Client: The site that interests me on the bacterial ribonuclease VapC has an aspartate sitting amid hydrophobic side chains. I have a 63-residue minibinder designed against it.

The target is: MKYLVDTNIWLELLLEQDRAEAVRSFLGRCAGPDLALTEFSLYSIGLVITRLGQKALFASFVEDLFIMAGVRRIILEAEHLIRIPDTMSRFQLDFDDAYQYVAAETHDLVLVSFDADFDRTARGRMTPEQALEHLAGG

The starting binder is: MSLIIKVGRHELERIGPAAADEFARLYRRSPTDPAAFAEFRAFLRRRSEMPFQNSLLRALERR

Predicted structure:
């Protein structure tokens, strides 16, 4: 595993938002097992997609990621979940972002996200464009 | 549209639209058609230098 891909990245692609092209370019340069998402992200994606009435899209997403591409799922254990409140206070993150940060820190992953709030954290984040440039240049 | 198709087609458009269309066609048919499945594995094997294509090939071969 190399990259923790944040919820907003997956949704950008799934909903064909303005930056979907950058997401496709980044993911196309990755092996599936090098990518991860948290169970928190998966549930958030499920809520969004099913609320839009697209239950079949969610089933396809799960099949594509985990069965076909071998993308890794991350569940934070209790000893890591305990770190979330301090992470929220330390970096001024909401719960959702702090969960993702702790997951990236625990597994030593590069966080890929559109959320600039991570820029104030010790680990930071990459946009899909930055991650793609890093893959190309080394 | 399938996320695999969205990503896989995009990577192949540099080679040409025919390759991208063939990827989508084979991916859609491969779950239910043994001939399409064999074709898809051969298609992916020819592109094994591409990490996404190779990763997908390895996943299919575990089945």
């Amino acid at each position: 595993m190399k990259y923790l891909v944040d919820t907003n990245i997956w949704l950008e692609l799934l909903l064909e938002q303005d930056r979907a092209e950058a997401v496709r370019s980044f993911l196309g340069r990755c092996a599936g097992p090098d990518l991860a998402l948290t169970e928190f992200s998966l549930y958030s994606i499920g809520l969004v997609i099913t609320r839009l009435g697209q239950k079949a899209l969610f089933a396809s997403f799960v099949e594509d990621l985990f069965i076909m591409a071998g993308v890794r799922r991350i569940i934070l254990e209790a000893e890591h979940l305990i770190r979330i409140p301090d992470t929220m206070s330390r970096f001024q993150l909401d719960f959702d972002d702090a969960y993702q940060y702790v997951a990236a820190e625990t597994h030593d992953l590069v966080l890929v996200s559109f959320d600039a709030d991570f820029d104030r954290t010790a680990r930071g984040r990459m946009t899909p464009e930055q991650a793609l440039e890093h893959l190309a240049g080394g | 549209m399938s996320l695999i198709i969205k990503v896989g087609r995009h990577e192949l458009e540099r080679i040409g639209p025919a390759a991208a269309d063939e990827f989508a066609r084979l991916y859609r048919r491969s779950p239910t058609d043994p001939a399409a499945f064999a074709e898809f594995r051969a298609f992916l094997r020819r592109r094994s230098e591409m990490p996404f294509q190779n990763s997908l090939l390895r996943a299919l071969e575990r089945r």

How do they meet?

Consultant: The structures and outcomes here are all computed rather than measured, so each verdict on binding is a prediction from a modeled interface. Your aspartate is target Asp64, which hydrogen-bonds to binder Ser2, Tyr27 and the backbone of Leu3 and Ile4. The binder's first helix runs past target Leu13, Arg24 and Leu27, while its fourth meets target Gly28 to Gly32 and Met68. Each binder mutant is compared with the reference, meaning the best design so far, initially your starting sequence.

Client: Is the L3I+F52W mutant worse at binding than the reference?

Consultant: Yes, it is predicted to be worse. Binder Leu3 normally nestles among target Trp10, Leu13, Phe61, Asp64 and Leu65, and binder Phe52 rests on target Gly28. Both replacements stay hydrophobic, so shape may be the trouble, but the mutant has no reliable pose to show it.

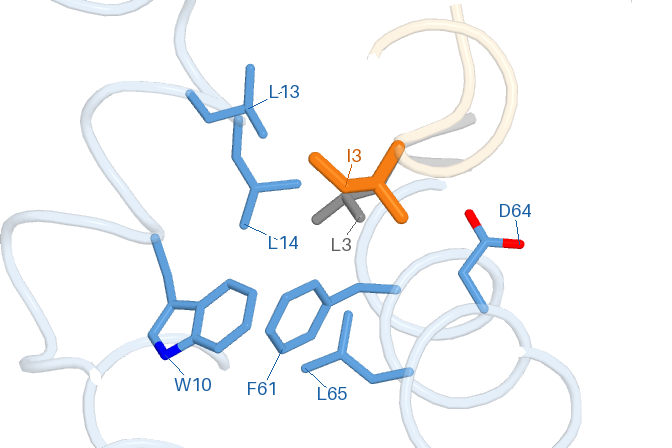
L3I overlaid on the reference pose, with the old side chain gray, the new one orange, and target residues including Leu13, Phe61 and Asp64 blue. Here and below, any dashes link polar atoms that lie close in one sampled model; the text counts only contacts that most of the models share.

Client: After S2Y, does the binder bind more or less avidly?

Consultant: Less avidly, the prediction suggests. Binder Ser2 hydrogen-bonds to target Asp64, and a much longer tyrosine probably cannot put its hydroxyl in the same place. Its own contacts are uncertain.

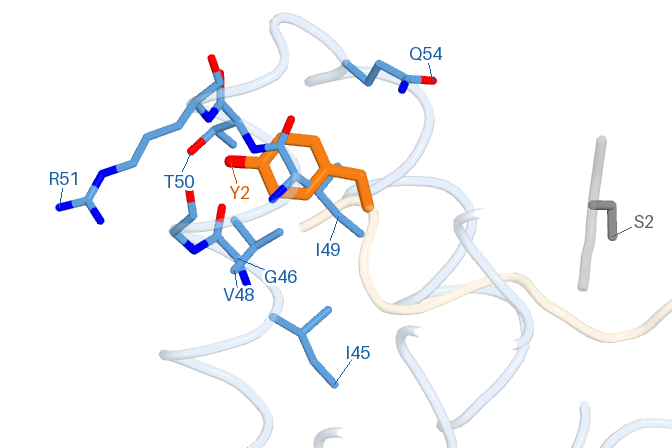
S2Y overlaid on the reference pose, with target residues Ile45 to Arg51 and Gln54.

Client: What is the verdict on I4L+Y27D+F52E: tighter, looser or the same?

Consultant: Looser, as modeled. In the reference, binder Ile4 and Tyr27 engage target Asp64, and binder Phe52 covers target Gly28. The mutant cannot be placed confidently, but a carboxylate at position 27 could repel Asp64, and glutamate at 52 gives up an aromatic surface.

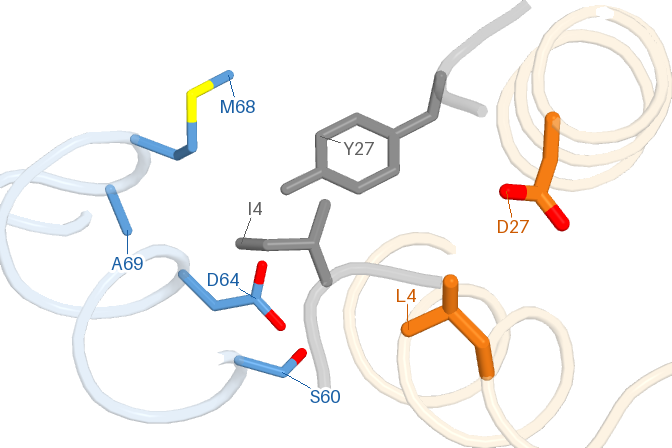
I4L and Y27D overlaid on the reference pose, with target Ser60, Asp64, Met68 and Ala69.

Client: Should Y27F+L56Q be avoided?

Consultant: Yes, predicted binding drops. Binder Tyr27 loses the hydroxyl that bonds to target Asp64, and binder Leu56, which leans on target Met68, turns polar. Either could matter, and the new arrangement is unresolved.

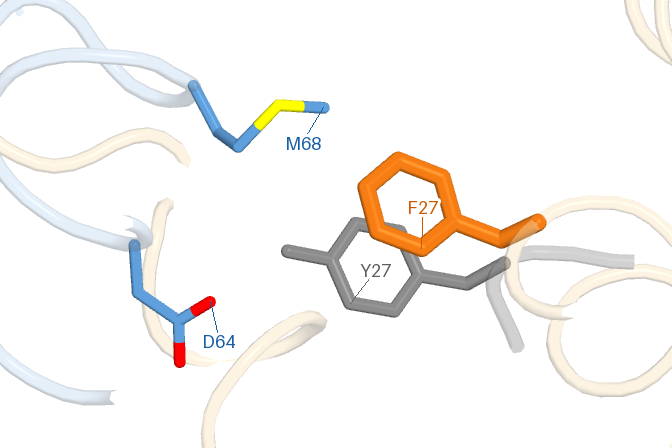
Y27F overlaid on the reference pose, with target Asp64 and Met68.

Client: Does V7I bring stronger binding than the reference?

Consultant: No, predicted binding about matches it, so the reference stays. Binder Val7 touches target Leu27. Isoleucine keeps that branched, hydrophobic character, which may be why it is tolerated, though its placement is uncertain.

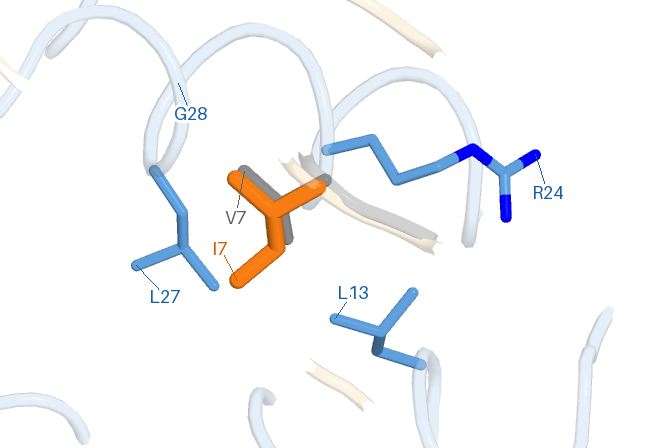
V7I with target Leu13, Arg24, Leu27 and Gly28.

Client: Does N54R bind worse than the reference?

Consultant: Yes, it is computed to be worse. Binder Asn54 has no steady contact with the target and the mutant has no dependable pose, so the contacts leave this unexplained.

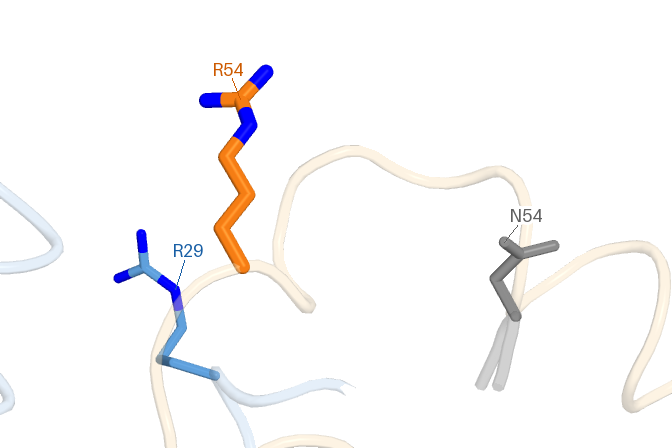
N54R overlaid on the reference pose, with target Arg29.

Client: Is binding more or less avid after E11L+R63V?

Consultant: Less avid, going by the model. Binder Glu11 lies against target Gly28, while binder Arg63 only grazes target Ile67 and Met68. Hydrophobic replacements may gain little burial there, but no trustworthy pose confirms that.

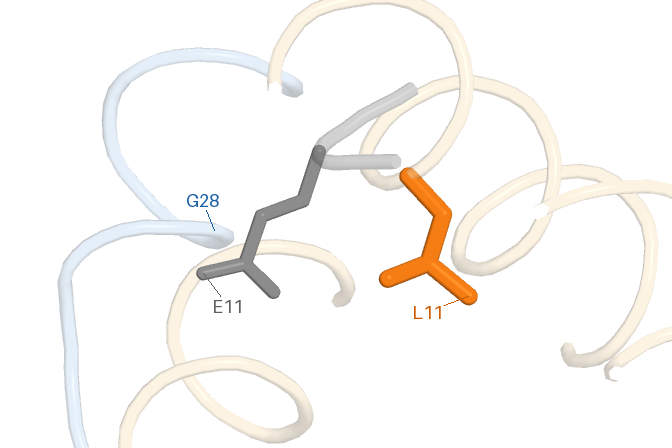
E11L overlaid on the reference pose, with target Gly28.

Client: Tighter, looser or the same for L3G+E11R+S55E?

Consultant: Looser is the prediction, with no clear pose. Glycine removes binder Leu3's hydrophobic packing and may destabilize the helix. The other mutations reverse a charge beside target Gly28 and replace binder Ser55, which bonds to the target's Gly32 backbone. Their effects cannot be separated.

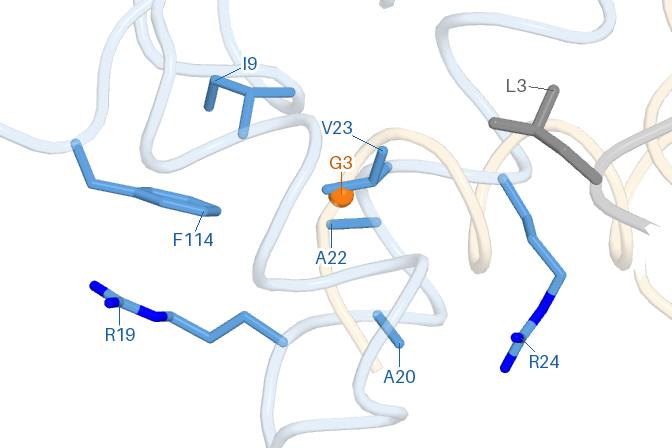
L3G overlaid on the reference pose, with target residues including Ile9, Val23 and Arg24.

Client: Is K6Q one to avoid?

Consultant: No, it boosts predicted binding and becomes the reference. Binder Lys6 touches target Leu13 and forms a salt bridge with target Glu16. Glutamine gives up the bridge but stays against both, and hydrogen-bonds to target Arg24 and the Leu13 backbone. Binder Met1 also gains a backbone bond to Glu16. A neutral amide, able to donate and accept hydrogen bonds, plausibly suits this patch of mixed charge.

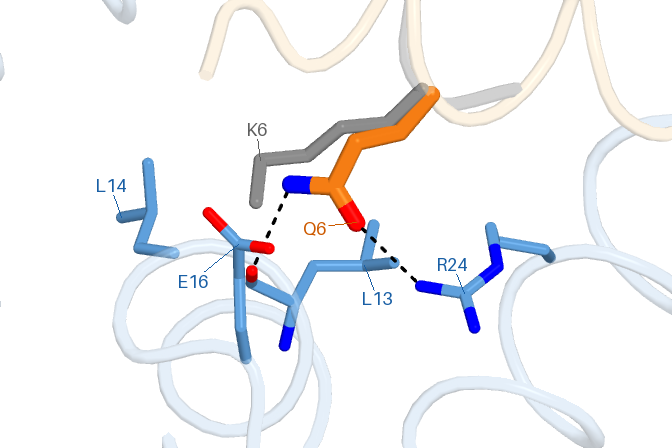
K6Q with target Leu13, Leu14, Glu16 and Arg24.

Client: Does V7I+Q53L strengthen binding over that reference?

Consultant: Yes, stronger binding is predicted, and both mutations carry forward. Binder Ile7 reaches target Leu13 as well as Leu27, while binder position 53 has no steady contact before or after. Binder Phe52 gains a backbone-to-backbone hydrogen bond with target Cys30, and the Met1 bond disappears. Since V7I alone looks neutral in the starting design, the gain may depend on Q53L or on binder Gln6.

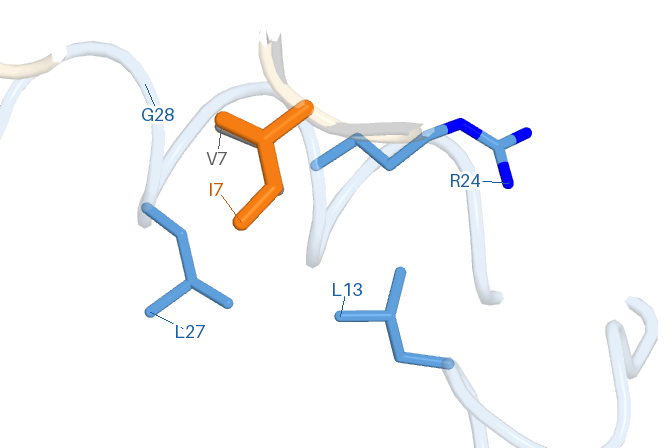
V7I with target Leu13, Arg24, Leu27 and Gly28.

Client: Is H10A+M50I a worse binder than the reference?

Consultant: No, it is predicted to be better and takes over as the reference. Binder His10 touches target Glu21, Arg24 and Ser25, hydrogen-bonding to the last, whereas alanine keeps only Arg24. Binder Ile50 just brushes target Gly28. Elsewhere, binder Leu3 trades packing against target Trp10 for Asp64, binder Glu11 meets target Arg29, and binder Gln6 loses its hydrogen bonds. A small residue at 10 may let the helix settle differently, though M50I could contribute.

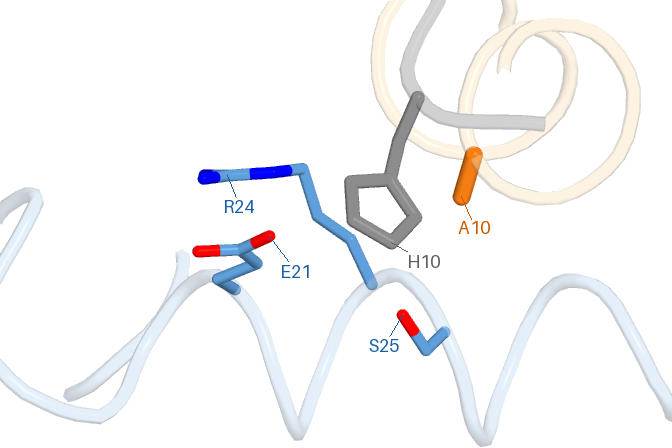
H10A with target Glu21, Arg24 and Ser25.

Client: With Q6K+I7V+A10H, is the target held more or less avidly?

Consultant: Far less avidly, by prediction. Binder Lys6 recovers its salt bridge to target Glu16, binder His10 bonds to target Ser25 again, and binder Val7 still touches target Leu27. However, binder Leu3, Glu11 and Phe52 lose target Leu14, Arg29 and Ala69, respectively. The restored polar bonds apparently do not make up for the altered packing.

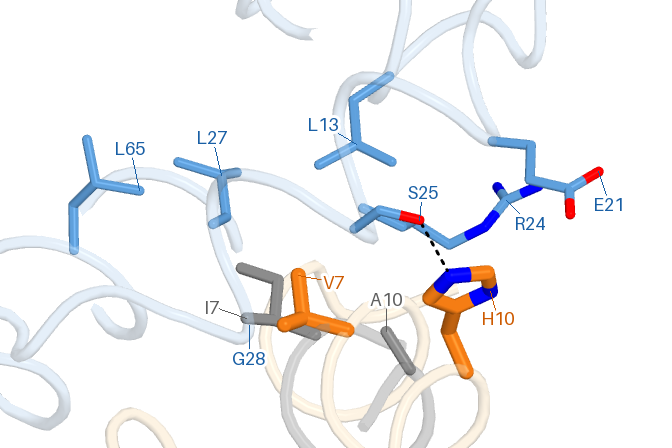
I7V and A10H with target residues including Leu13, Arg24, Ser25 and Leu27.

Client: Your verdict on L3H+L56M: tighter, looser or the same?

Consultant: Much looser in the model, with no reliable pose. Binder Leu3 sits among target Leu13, Leu14, Phe61 and Leu65, a greasy setting that probably suits polar histidine poorly. Replacing binder Leu56, against target Met68, may also cost something.

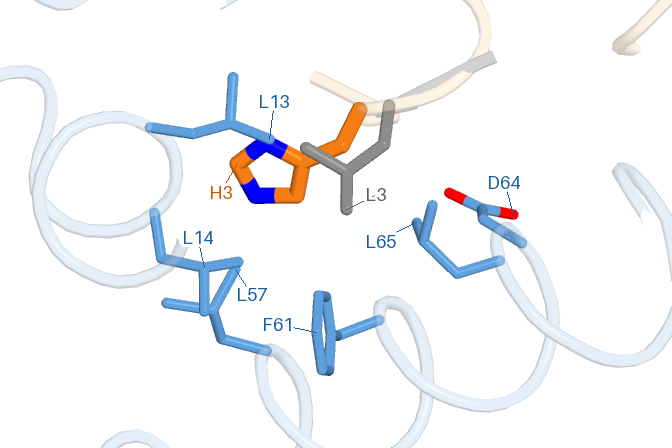
L3H with target residues including Leu13, Leu14, Phe61 and Leu65.

Client: Should I avoid P17R+I50E?

Consultant: Yes, expected binding falls sharply. Binder Pro17 makes no steady contact, and binder Ile50 only skims target Gly28. With the mutant's placement uncertain, those contacts do not explain so large a loss.

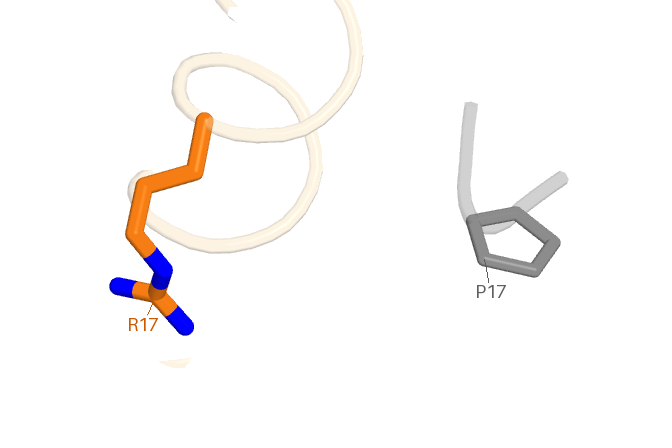
P17R overlaid on the reference pose, with no target residue close enough to draw.

Client: Does G8A+A10H give stronger binding than the reference?

Consultant: No, modeled binding weakens. Binder position 8 stays out of steady contact, while binder His10 regains target Glu21 and Ser25. Binder Gln6 recovers its hydrogen bonds, but binder Glu11 loses target Arg29, and binder Leu3 trades packing against target Asp64 for Trp10. This fits a preference for alanine at 10, although G8A could share the blame.

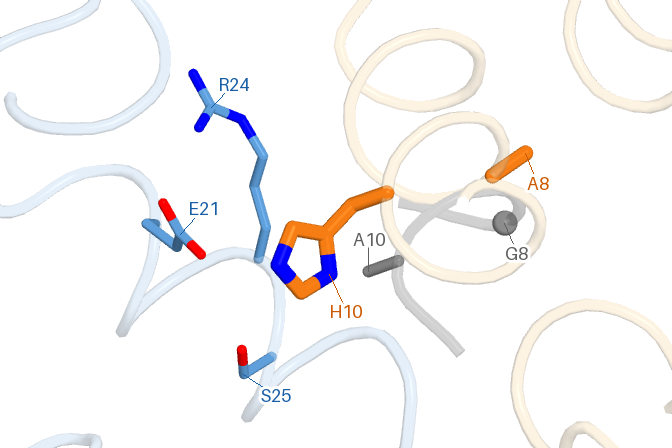
A10H and G8A with target Glu21, Arg24 and Ser25.

Client: Is I7N+E11I worse at binding than the reference?

Consultant: Yes, it is predicted to be far worse. Binder Ile7 lies against target Leu27, and binder Glu11 against target Arg29. The new contacts are unclear, but putting an amide beside leucine and a hydrocarbon beside arginine plausibly mismatches both.

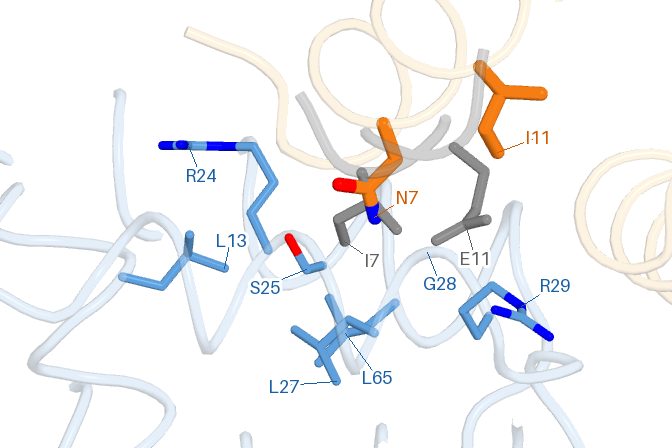
I7N and E11I with target residues including Leu13, Leu27, Gly28 and Arg29.

Client: After F40L+R47Y+E49D, is binding more or less avid?

Consultant: More avid, the model suggests, and all three enter the reference. Binder positions 40 and 47 lie in the third helix and 49 in the following loop, none in steady contact with the target before or after. Binder Leu56 even loses its contact with target Met68. The contacts do not explain the gain, which might arise within the binder's own fold.

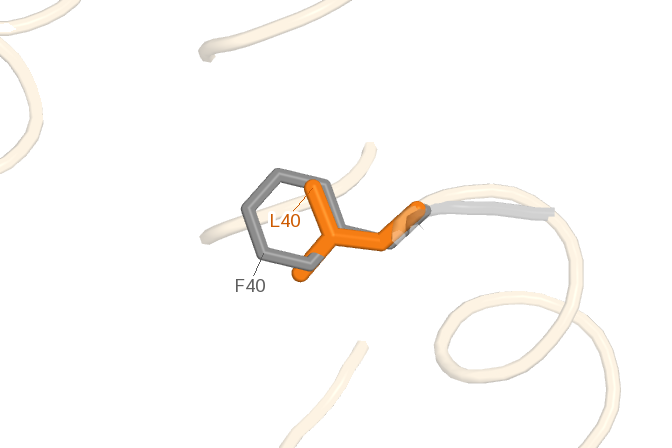
F40L, with no target residue close enough to draw.

Client: Is I7L+R63L tighter, looser or the same?

Consultant: Looser, as computed. Binder Leu7 keeps target Leu27 but exchanges Leu13 for Arg24, and binder position 63 loses its faint touch on target Met68. Binder Ser2 no longer bonds to target Asp64, although binder Gln6 bonds to Arg24 and binder Pro51 reaches target Ala31. Isoleucine's branching may fit better at 7, but that change is not isolated.

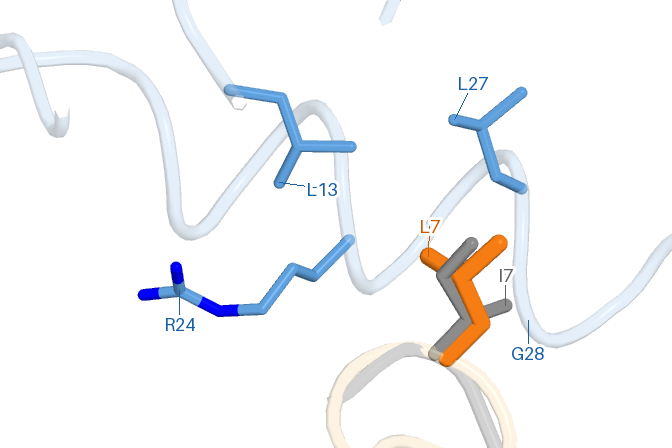
I7L with target Leu13, Arg24, Leu27 and Gly28.

Client: Should I4F+F52M be avoided?

Consultant: Yes, predicted binding drops steeply. Binder Phe4 touches target Asp64, Met68 and Ala69, as isoleucine does. Binder Met52 keeps target Gly28 but loses Ala69 and the Cys30 backbone bond. Binder Glu11, Tyr27 and Ser55 also lose packing, despite new contacts such as binder Ala59 with target Met68. Extra bulk at 4, the missing ring at 52, or both may shift the helices.

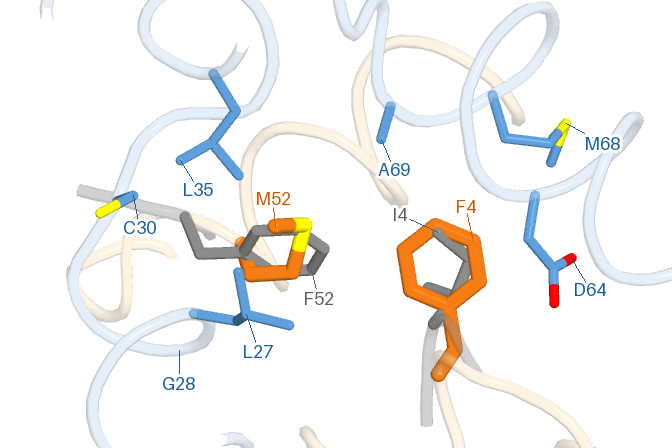
F52M and I4F with target residues including Gly28, Cys30, Met68 and Ala69.

Client: Which design comes out best overall?

Consultant: The one carrying K6Q+V7I+H10A+F40L+R47Y+E49D+M50I+Q53L. It is predicted to bind far better than the start, with a confidently modeled interface.

Its sequence is: MSLIIQIGRAELERIGPAAADEFARLYRRSPTDPAAFAELRAFLRRYSDIPFLNSLLRALERR

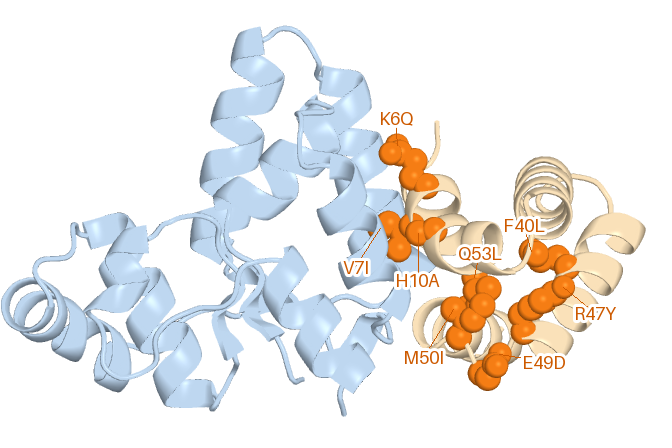
The whole final complex, with the target pale blue, the binder pale orange, and side chains that differ from the start as orange spheres.

Client: So what does this target want from a binder?

Consultant: The predictions favor closely fitted hydrophobic side chains on the first helix: binder Leu3 against target Leu13, Leu14 and Phe61, binder Ile4 against target Met68 and Ala69, and binder Ile7 against target Leu13 and Leu27. Around them, target Asp64 takes hydrogen bonds from binder Ser2 and the Leu3 backbone, small binder Ala10 sits on target Arg24, and acidic binder Glu11 forms a salt bridge with target Arg29. Glutamine is favored over lysine at binder position 6, though its contacts do not persist in the final model.

On the fourth helix, binder Pro51, aromatic Phe52 and small, polar Ser55 cover target Gly28 to Gly32, with hydrogen bonds to the target's backbone. From the second helix, binder Tyr27 rests on target Met68.

The predictions disfavor tyrosine at binder position 2 and arginine at 54. With less certainty, because those mutations come in combinations, they also argue against replacing Leu3, Glu11, Tyr27 or Phe52 in the binder, against asparagine or leucine at 7, and against histidine at 10, even though it offers an extra hydrogen bond.